Binding this site on a bacterial nucleoside 2-deoxyribosyltransferase means covering a largely polar, helical surface where a cluster of carboxylates lies close to lysines and arginines. Such groups are well served by water, so a binder must repay the hydration it strips away while accommodating charges of both signs.

Target sequence: MRYYIAYKFLDSDKEILKKRLGIISDMIEETGNTAFIFYRDTQNRGAISTPTDQIIRQAFIEVKKSDIIVAFIESGEKSEGMLLEVGYAKALGKKLVLLIRKWIDLRFLRALADEIIEFDTIEDMEIKKQLQFVITHQLIKY

The binder is a nanobody (VHH), starting from this sequence: QVQLVESGGGLVQAEGSLRLSCLVSGDTSNYHSMGWYRQAPGKQREFVARIDDKGITAYADSVRGRFTISKDNSKKTLYLQMGSLQPEDTAVYYCRLNSGYSYWGQGTQVTVSS

Predicted starting complex, target first:
Amino acid sequence: MRYYIAYKFLDSDKEILKKRLGIISDMIEETGNTAFIFYRDTQNRGAISTPTDQIIRQAFIEVKKSDIIVAFIESGEKSEGMLLEVGYAKALGKKLVLLIRKWIDLRFLRALADEIIEFDTIEDMEIKKQLQFVITHQLIKY
Amino acid sequence: QVQLVESGGGLVQAEGSLRLSCLVSGDTSNYHSMGWYRQAPGKQREFVARIDDKGITAYADSVRGRFTISKDNSKKTLYLQMGSLQPEDTAVYYCRLNSGYSYWGQGTQVTVSS
């Protein structure tokens, strides 16, 4: 199955974010599934910014190709892009896994989630086990 | 742009050995991990081995003790040393670079005859 990883790009520490996304990607790929991460930073590195509508349109194409959406949430600050991606995915009937730091109260996202994994530290081996368990036991063939 | 080219595949008899290489070109200054995956006909792609940016390794249970992953940063090359090969190891082997974004090679065929 193909997993789309939604995350907050703006105002994030890019090095820390890339490392944490790398951990999530490894965990998904090592279960025999495909992880997809739409890197908006690489879209802007060529000294020419990609227009906002092209970024959103490409993200929606990749969400539509995906079977499951993982929303990775490290802060209570809202991400317009992530909210749009999750809303589109749910409208298409995709499963939502919410990978969320403890104590963050995003009530609508929590209400839409098919699975919720709460973490203090994403590098924790217990979180890796929980994610692998959800992946291996949640996968319903479409 | 990152490109990965696998080599070292081929036909080998059971209990034999092979060393796969993956040459990495392009901007690879910041990555989380590199790894090997394999896909046999009619089967899902499966994890073989991973090495992270700190040199910490992980292996699938099916290859533990038989395969060794390593890297040479000066040559920009990832290796997979495969020993005690069995017919069940027959697959196309893929190199992966994970910079938070996954880059994949086109694969190299490994065939283990009984």
């Amino acid at each position: 199955m193909r997993y789309y990883i939604a995350y907050k790009f703006l105002d994030s520490d890019k090095e820390i974010l890339k490392k944490r996304l790398g951990i999530i990607s490894d965990m998904i790929e090592e279960t025999g599934n495909t992880a997809f991460i739409f890197y908006r930073d690489t879209q802007n590195r060529g000294a020419i910014s990609t227009p906002t509508d092209q970024i959103i349109r490409q993200a929606f194409i990749e969400v539509k190709k995906s079977d499951i959406i993982v929303a990775f949430i490290e802060s209570g600050e809202k991400s317009e892009g992530m909210l749009l991606e999750v809303g589109y995915a749910k409208a298409l009937g995709k499963k939502l896994v919410l990978l969320i730091r403890k104590w963050i109260d995003l009530r609508f996202l929590r209400a839409l989630a098919d699975e919720i994994i709460e973490f203090d530290t994403i590098e924790d081996m217990e979180i890796k086990k929980q994610l692998q368990f959800v992946i291996t036991h949640q996968l319903i063939k479409y | 742009q990152v490109q990965l080219v696998e080599s070292g595949g081929g036909l080998v008899q059971a209990e034999g050995s092979l060393r796969l290489s993956c040459l990495v070109s392009g901007d690879t200054s910041n990555y989380h991990s590199m790894g090997w995956y394999r896909q046999a006909p009619g089967k899902q792609r499966e994890f073989v081995a991973r090495i992270d940016d700190k040199g910490i390794t992980a292996y699938a249970d099916s290859v533990r003790g038989r395969f060794t992953i390593s890297k040479d940063n000066s040559k920009k090359t990832l290796y997979l040393q495969m020993g005690s090969l069995q017919p069940e190891d027959t697959a196309v082997y893929y190199c992966r670079l994970n910079s938070g974004y996954s880059y994949w090679g086109q694969g190299t065929q490994v065939t283990v005859s009984s």

All structures and binding outcomes here are computed predictions, and none has been measured in an experiment. Residues are numbered sequentially along each chain, not by an antibody scheme.

In the starting design, the binder's His32, Ser33, Arg50, Arg96 and Asn98 converge on target Asp26. Framework residues Tyr37 and Phe47 rest against target Glu29 and Glu30, respectively, and CDR3 runs alongside target Tyr39. Each variant is made from, and compared with, the best design so far, called the baseline.

## Variant 1: positions 32, 98 and 100

With tyrosine in place of His32 in CDR1, plus leucine in place of Asn98 and valine in place of Gly100 in CDR3, the nanobody is predicted to bind far worse. In the baseline, His32 and Asn98 hydrogen-bond to target Asp26, Asn98 also bonds to the backbone of target Gly22, and the Gly100 backbone bonds to target Tyr39. The variant has no reliable placement on the target. Leucine cannot make asparagine's side-chain hydrogen bonds, which may contribute, but the three effects cannot be separated.

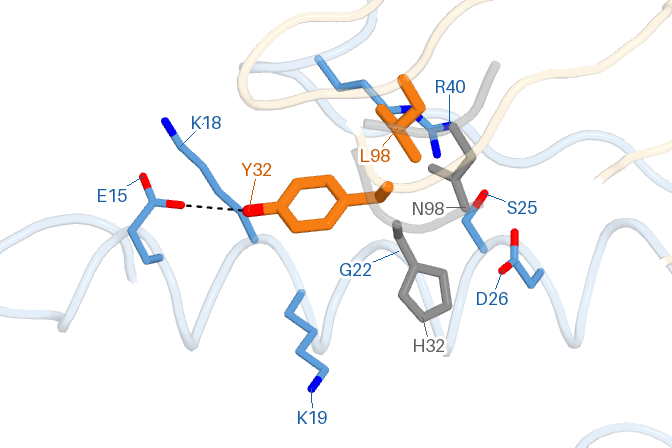
Tyrosine in place of His32 and leucine in place of Asn98, with old side chains gray, new ones orange and target residues, including Gly22 and Asp26, blue. Dashes in these pictures mark polar contacts in a single prediction; only those that persist from model to model count as bonds in the text.

## Variant 2: position 30

Arginine in place of Asn30 ranks far worse. This CDR1 asparagine only grazes target Glu15 and Lys18, yet the replacement leaves the complex without a trustworthy arrangement. A long cation might be unwelcome beside Lys18, but such faint contacts do not explain so large a loss.

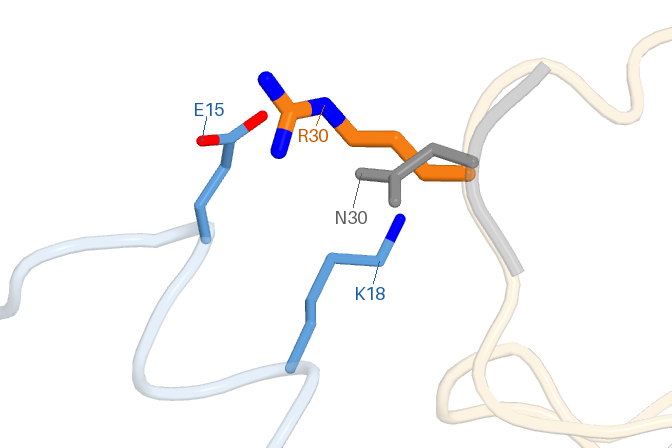
Arginine in place of Asn30, overlaid on the baseline pose near target Glu15 and Lys18.

## Variant 3: position 33

Predicted affinity decreases sharply with asparagine in place of Ser33. The serine, in CDR1, hydrogen-bonds to target Asp26, and no dependable binding mode emerges once it is replaced. Asparagine can also donate hydrogen bonds, so the difficulty may lie in its greater size or different geometry.

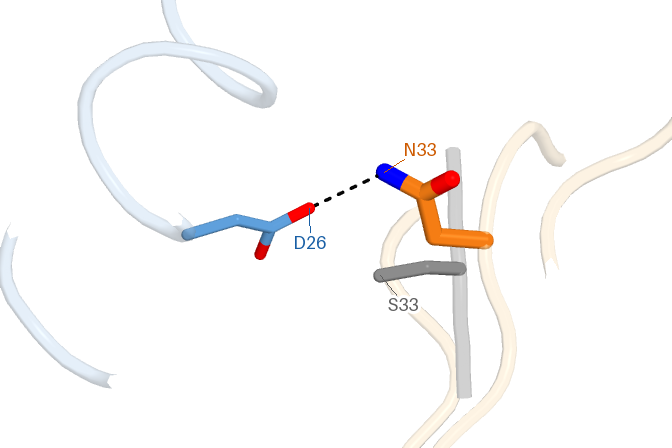
Asparagine in place of Ser33, beside target Asp26.

## Variant 4: position 33

Glutamine in place of Ser33 comes out far behind in the prediction. The short hydroxyl that bonds to target Asp26 gives way to a long, flexible amide, and the nanobody's position becomes uncertain. With several binder side chains gathered around one carboxylate, there is plausibly no room for the extra length.

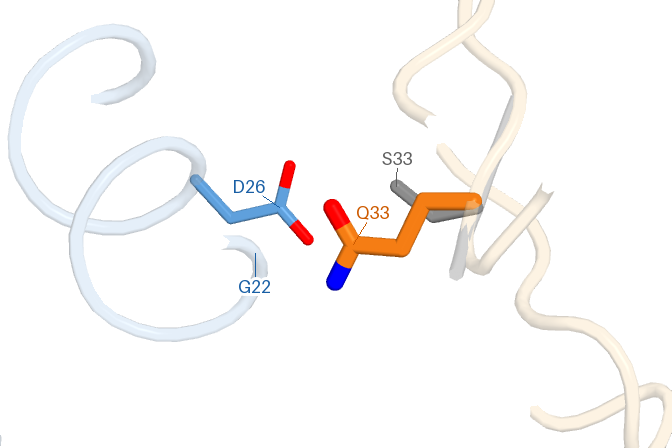
Glutamine in place of Ser33, superimposed on the baseline pose with target Gly22 and Asp26.

## Variant 5: position 33

The variant with aspartate in place of Ser33 underperforms severely in silico. It puts a negative charge where the serine bonds to target Asp26, and no convincing complex results. Repulsion is a likely factor, though the results for both neutral amides suggest that serine's compact shape matters too.

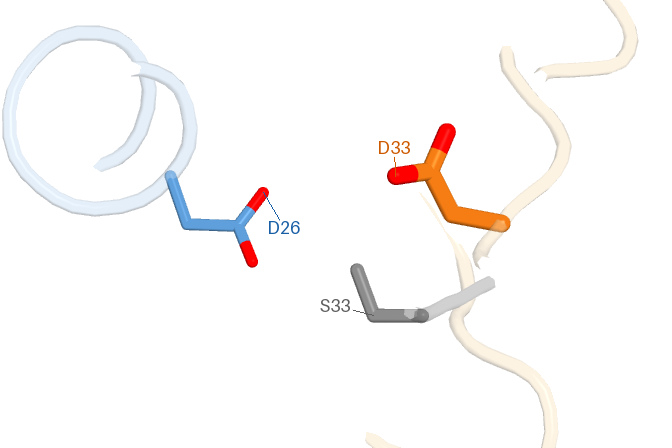
Aspartate in place of Ser33, next to target Asp26.

## Variant 6: position 102

Glycine in place of Ser102 is predicted to bind much worse. This CDR3 serine makes only glancing contact with target Ser25, so its contacts do not account for the variant's lack of a clear pose. One possibility is that glycine loosens the loop that presents the neighbouring interface residues.

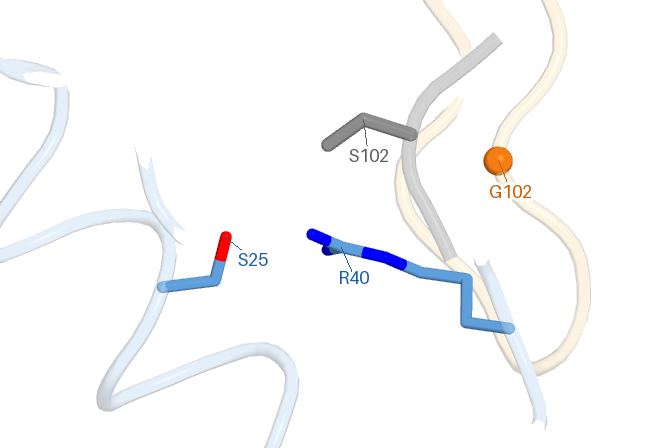
Glycine in place of Ser102, with target Ser25 and Arg40.

## Variant 7: position 50

With glycine in place of Arg50, the design ranks far worse. The CDR2 arginine lies against target Asp26 and Glu30 and forms salt bridges with both. Glycine has no side chain to offer them, and the nanobody cannot be placed with confidence. These carboxylates probably need a polar partner here.

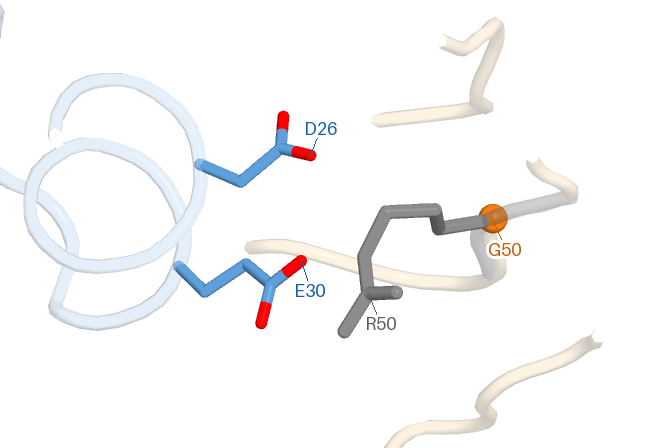
Glycine in place of Arg50, laid over the baseline pose by target Asp26 and Glu30.

## Variant 8: positions 30, 50 and 101

Lysine in place of Asn30, histidine in place of Arg50 and glutamine in place of Tyr101 together decrease predicted affinity greatly. In the baseline, Asn30 is peripheral, Arg50 pairs with target Asp26 and Glu30, and Tyr101 in CDR3 meets target Tyr39 through packing and a backbone hydrogen bond. The new complex is too uncertain to read. Histidine's rigid ring may be poorly shaped to serve both acids, but any of the replacements could be responsible.

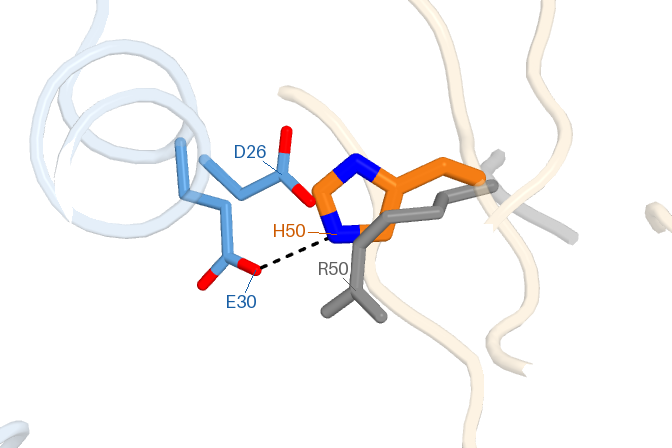
Histidine in place of Arg50, near target Asp26 and Glu30.

## Variant 9: positions 50, 58 and 101

Combining lysine in place of Arg50, lysine in place of Ala58 and glutamate in place of Tyr101 gives a design that is predicted to bind better. Lys50 keeps the salt bridges to target Asp26 and Glu30, without arginine's packing. Also in CDR2, where Ala58 has no steady contact, Lys58 lies against target Glu30, pairs with its charge and hydrogen-bonds to target Gln132. Glu101 loses the backbone bond to target Tyr39 but still rests against it, and adds salt bridges to target Lys18 and Arg45.

The nanobody also shifts. Its Asn30 now bonds to the backbone of target Glu15, His32 presses against target Asp26, and Asp53 pairs with target Lys19. Meanwhile Tyr37 stops packing against target Glu29, and Arg96 loses its bond to target Ser25. Better charge matching on both the acidic and basic patches is a reasonable explanation, though no single replacement can be credited. All three carry forward as the new baseline.

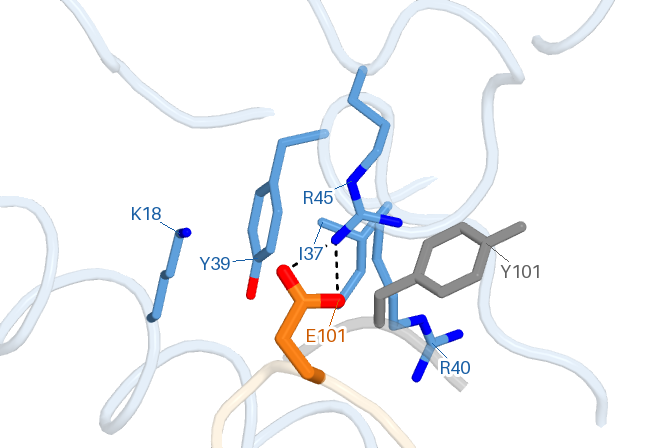
Glutamate in place of Tyr101, among target residues including Lys18, Tyr39 and Arg45.

## Variant 10: position 32

On its own, tyrosine in place of His32 comes out behind in the prediction. Both rings sit against target Gly22, Ile23 and Asp26, but tyrosine hydrogen-bonds to target Lys128 instead of Asp26. Elsewhere, binder Lys50 takes over from Lys58 in packing against target Glu30, and Asn30 loses its bond to target Glu15. Since the ring keeps the same packing partners, the bond to Asp26 seems more valuable than its substitute.

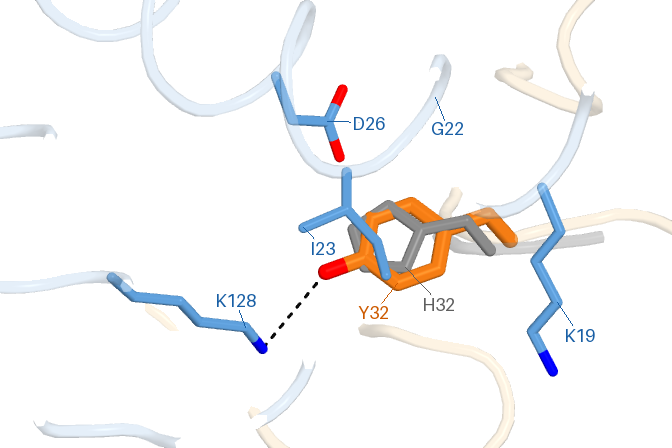
Tyrosine in place of His32, with target Gly22, Ile23, Asp26 and Lys128.

## Variant 11: position 101

Alanine in place of Glu101 underperforms the baseline by a wide margin in silico. Alanine still touches target Tyr39 and restores the backbone bond to it, but the salt bridges to target Lys18 and Arg45 disappear.

The pose moves: the binder's Tyr37 and its own Arg45 engage target Glu29, and Lys50 settles against target Glu30. Lost are the Asn30 bond to target Glu15, the His32 packing against target Asp26 and the Asp53 bridge to target Lys19. This isolated change suggests that Glu101 helps hold the nanobody toward the basic patch.

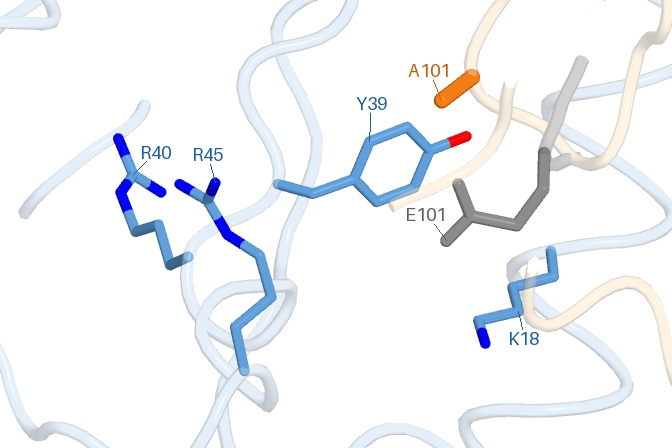
Alanine in place of Glu101, with target Lys18, Tyr39, Arg40 and Arg45.

## Variant 12: position 32

Proline in place of His32 ranks much worse. Histidine covers target Gly22, Ile23 and Asp26 and hydrogen-bonds to the last, whereas the proline variant finds no well-defined position. Like tyrosine, proline would give up the bond to Asp26, and its constrained backbone may also distort CDR1.

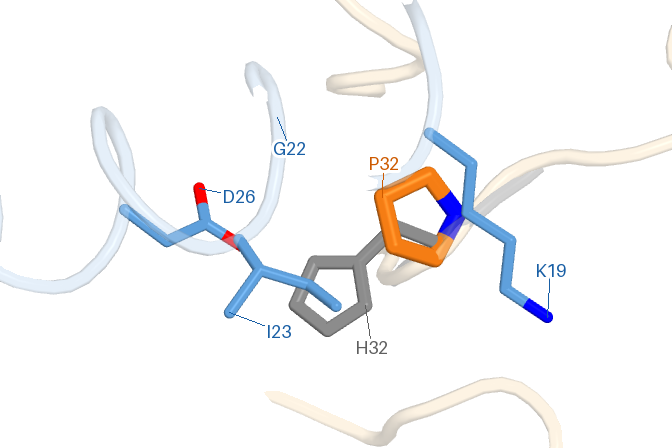
Proline in place of His32, near target Lys19, Gly22, Ile23 and Asp26.

## Variant 13: positions 52, 53 and 98

Predicted affinity decreases steeply with asparagine in place of Asp52, glutamate in place of Asp53 and glutamine in place of Asn98. In the baseline's CDR2, Asp52 just brushes target Lys128 and Asp53 pairs with target Lys19. Asn98 nestles against target Gly22, bonding to its backbone and to target Ser25 and Asp26. No credible pose remains after the replacements. Each is conservative, but lengthening a side chain may misalign a close polar network; which one matters most is unresolved.

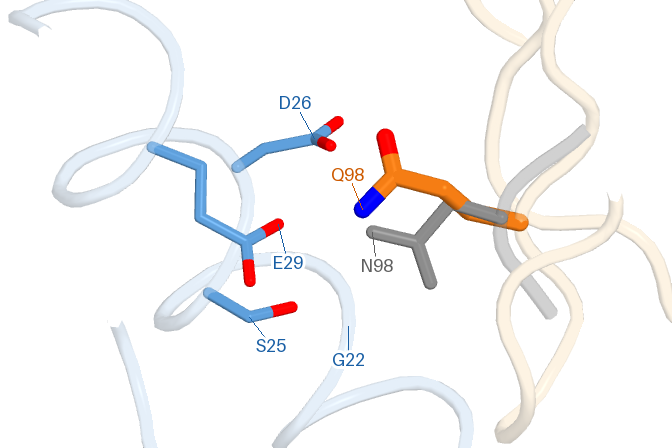
Glutamine in place of Asn98, overlaid on the baseline pose with target Gly22, Ser25, Asp26 and Glu29.

## Variant 14: position 50

Asparagine in place of Lys50 comes out ahead in the prediction. Hydrogen bonds to target Asp26 and Glu30 replace the salt bridges, and the amide also fits against Glu30. Nearby in CDR2, Ile56 gains a hydrophobic contact with target Met125. The binder gives up the Asn30 bond to target Glu15, the His32 packing against target Gly22 and the Asp53 bridge to target Lys19.

Position 50 therefore appears not to need a positive charge, at least in this background. A compact, neutral donor may satisfy both acids at a lower desolvation cost while letting CDR2 approach more closely. Asn50 joins Lys58 and Glu101 in the baseline.

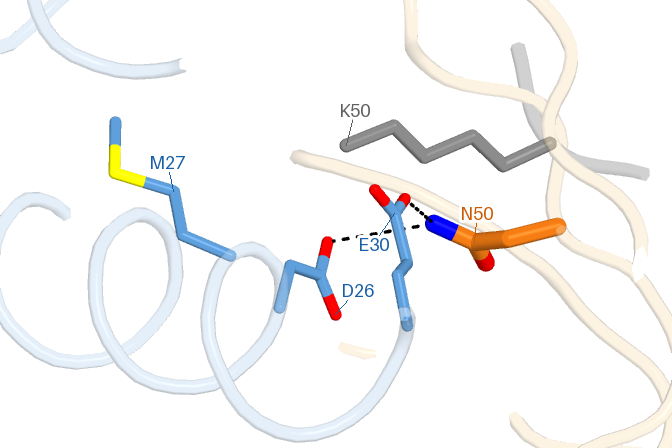
Asparagine in place of Lys50, beside target Asp26, Met27 and Glu30.

## Variant 15: position 96

With serine in place of Arg96, the nanobody is predicted to bind far worse. The CDR3 arginine forms salt bridges with target Asp26 and Glu29, although it sits near the like charge of target Arg40. Serine is probably too short to reach the acids, and the variant has no reliable docking arrangement. The bridges seem to outweigh any repulsion.

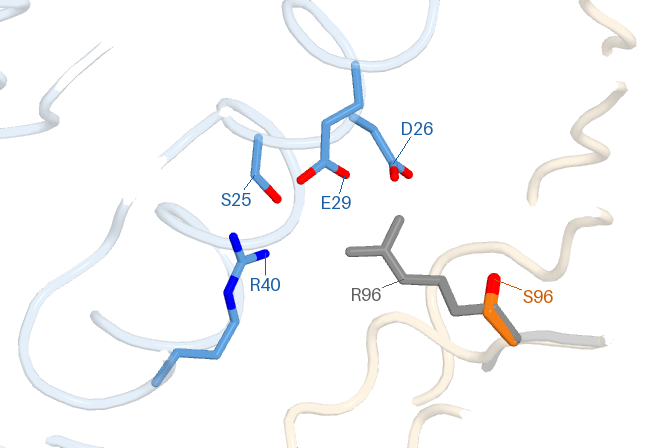
Serine in place of Arg96, superimposed on the baseline pose with target Ser25, Asp26, Glu29 and Arg40.

## Variant 16: positions 50, 96 and 98

A variant carrying aspartate in place of Asn50 and tyrosine in place of both Arg96 and Asn98 underperforms heavily in silico. All three original residues engage target Asp26, and they also contact target Glu30, Glu29 and Gly22, respectively. Where the variant would sit is unclear. An added carboxylate facing the acids and two bulky rings could each be disruptive, but their effects are confounded.

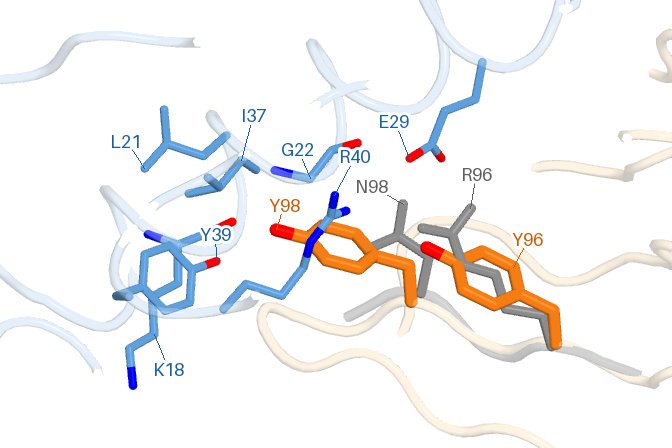
Tyrosines in place of Arg96 and Asn98, laid over the baseline pose near target residues including Gly22, Glu29, Tyr39 and Arg40.

## Variant 17: position 58

Glutamine in place of Lys58 ranks about the same. In this baseline the lysine simply leans against target Glu30, and glutamine does likewise. The contact seems to depend more on side-chain reach than on charge. The baseline keeps Lys58.

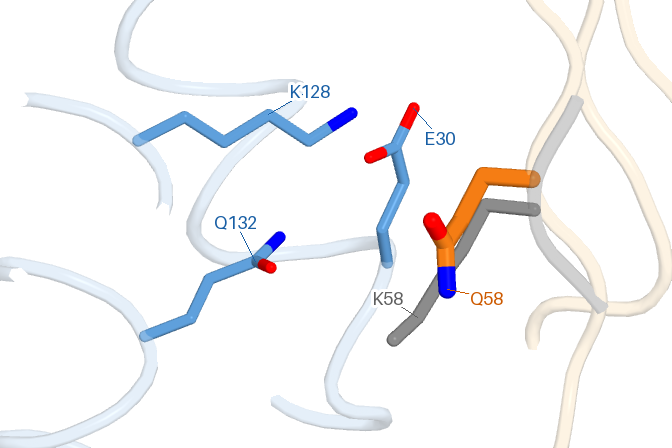
Glutamine in place of Lys58, with target Glu30, Lys128 and Gln132.

## The resulting design

The best design is variant 14, with asparagine in place of Arg50, lysine in place of Ala58 and glutamate in place of Tyr101. It ranks far better than the starting design, and its interface is predicted with moderate confidence.

Final sequence: QVQLVESGGGLVQAEGSLRLSCLVSGDTSNYHSMGWYRQAPGKQREFVANIDDKGITKYADSVRGRFTISKDNSKKTLYLQMGSLQPEDTAVYYCRLNSGESYWGQGTQVTVSS

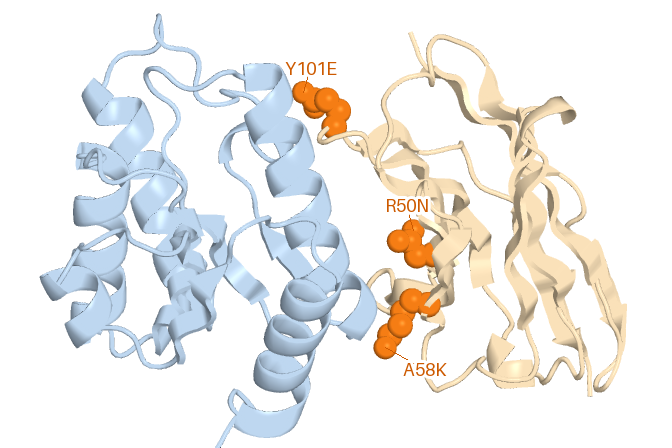
The whole final complex, with the target pale blue, the binder pale orange and side chains that differ from the start as orange spheres.

## What this target wants

The predictions favor a binder that surrounds target Asp26 with well-fitted hydrogen-bond donors: histidine at 32, serine at 33, asparagine at 50 and arginine at 96, the last two also reaching target Glu30 and Glu29, respectively. Binder Asn98 belongs to this network, though it is never replaced alone. Around that core, they favor glutamate at 101 facing target Lys18, and lysine or glutamine at 58 against target Glu30. The binder's Tyr37, Phe47, Ile56 and Gly100 complete the modelled interface, with their individual importance untested.

The changes to avoid are larger side chains at 33, tyrosine or proline at 32, and trimming 50, 96 or 101 until they cannot reach their partners. Even lightly contacting positions call for care, since arginine at 30 and glycine at 102 each greatly decrease predicted affinity.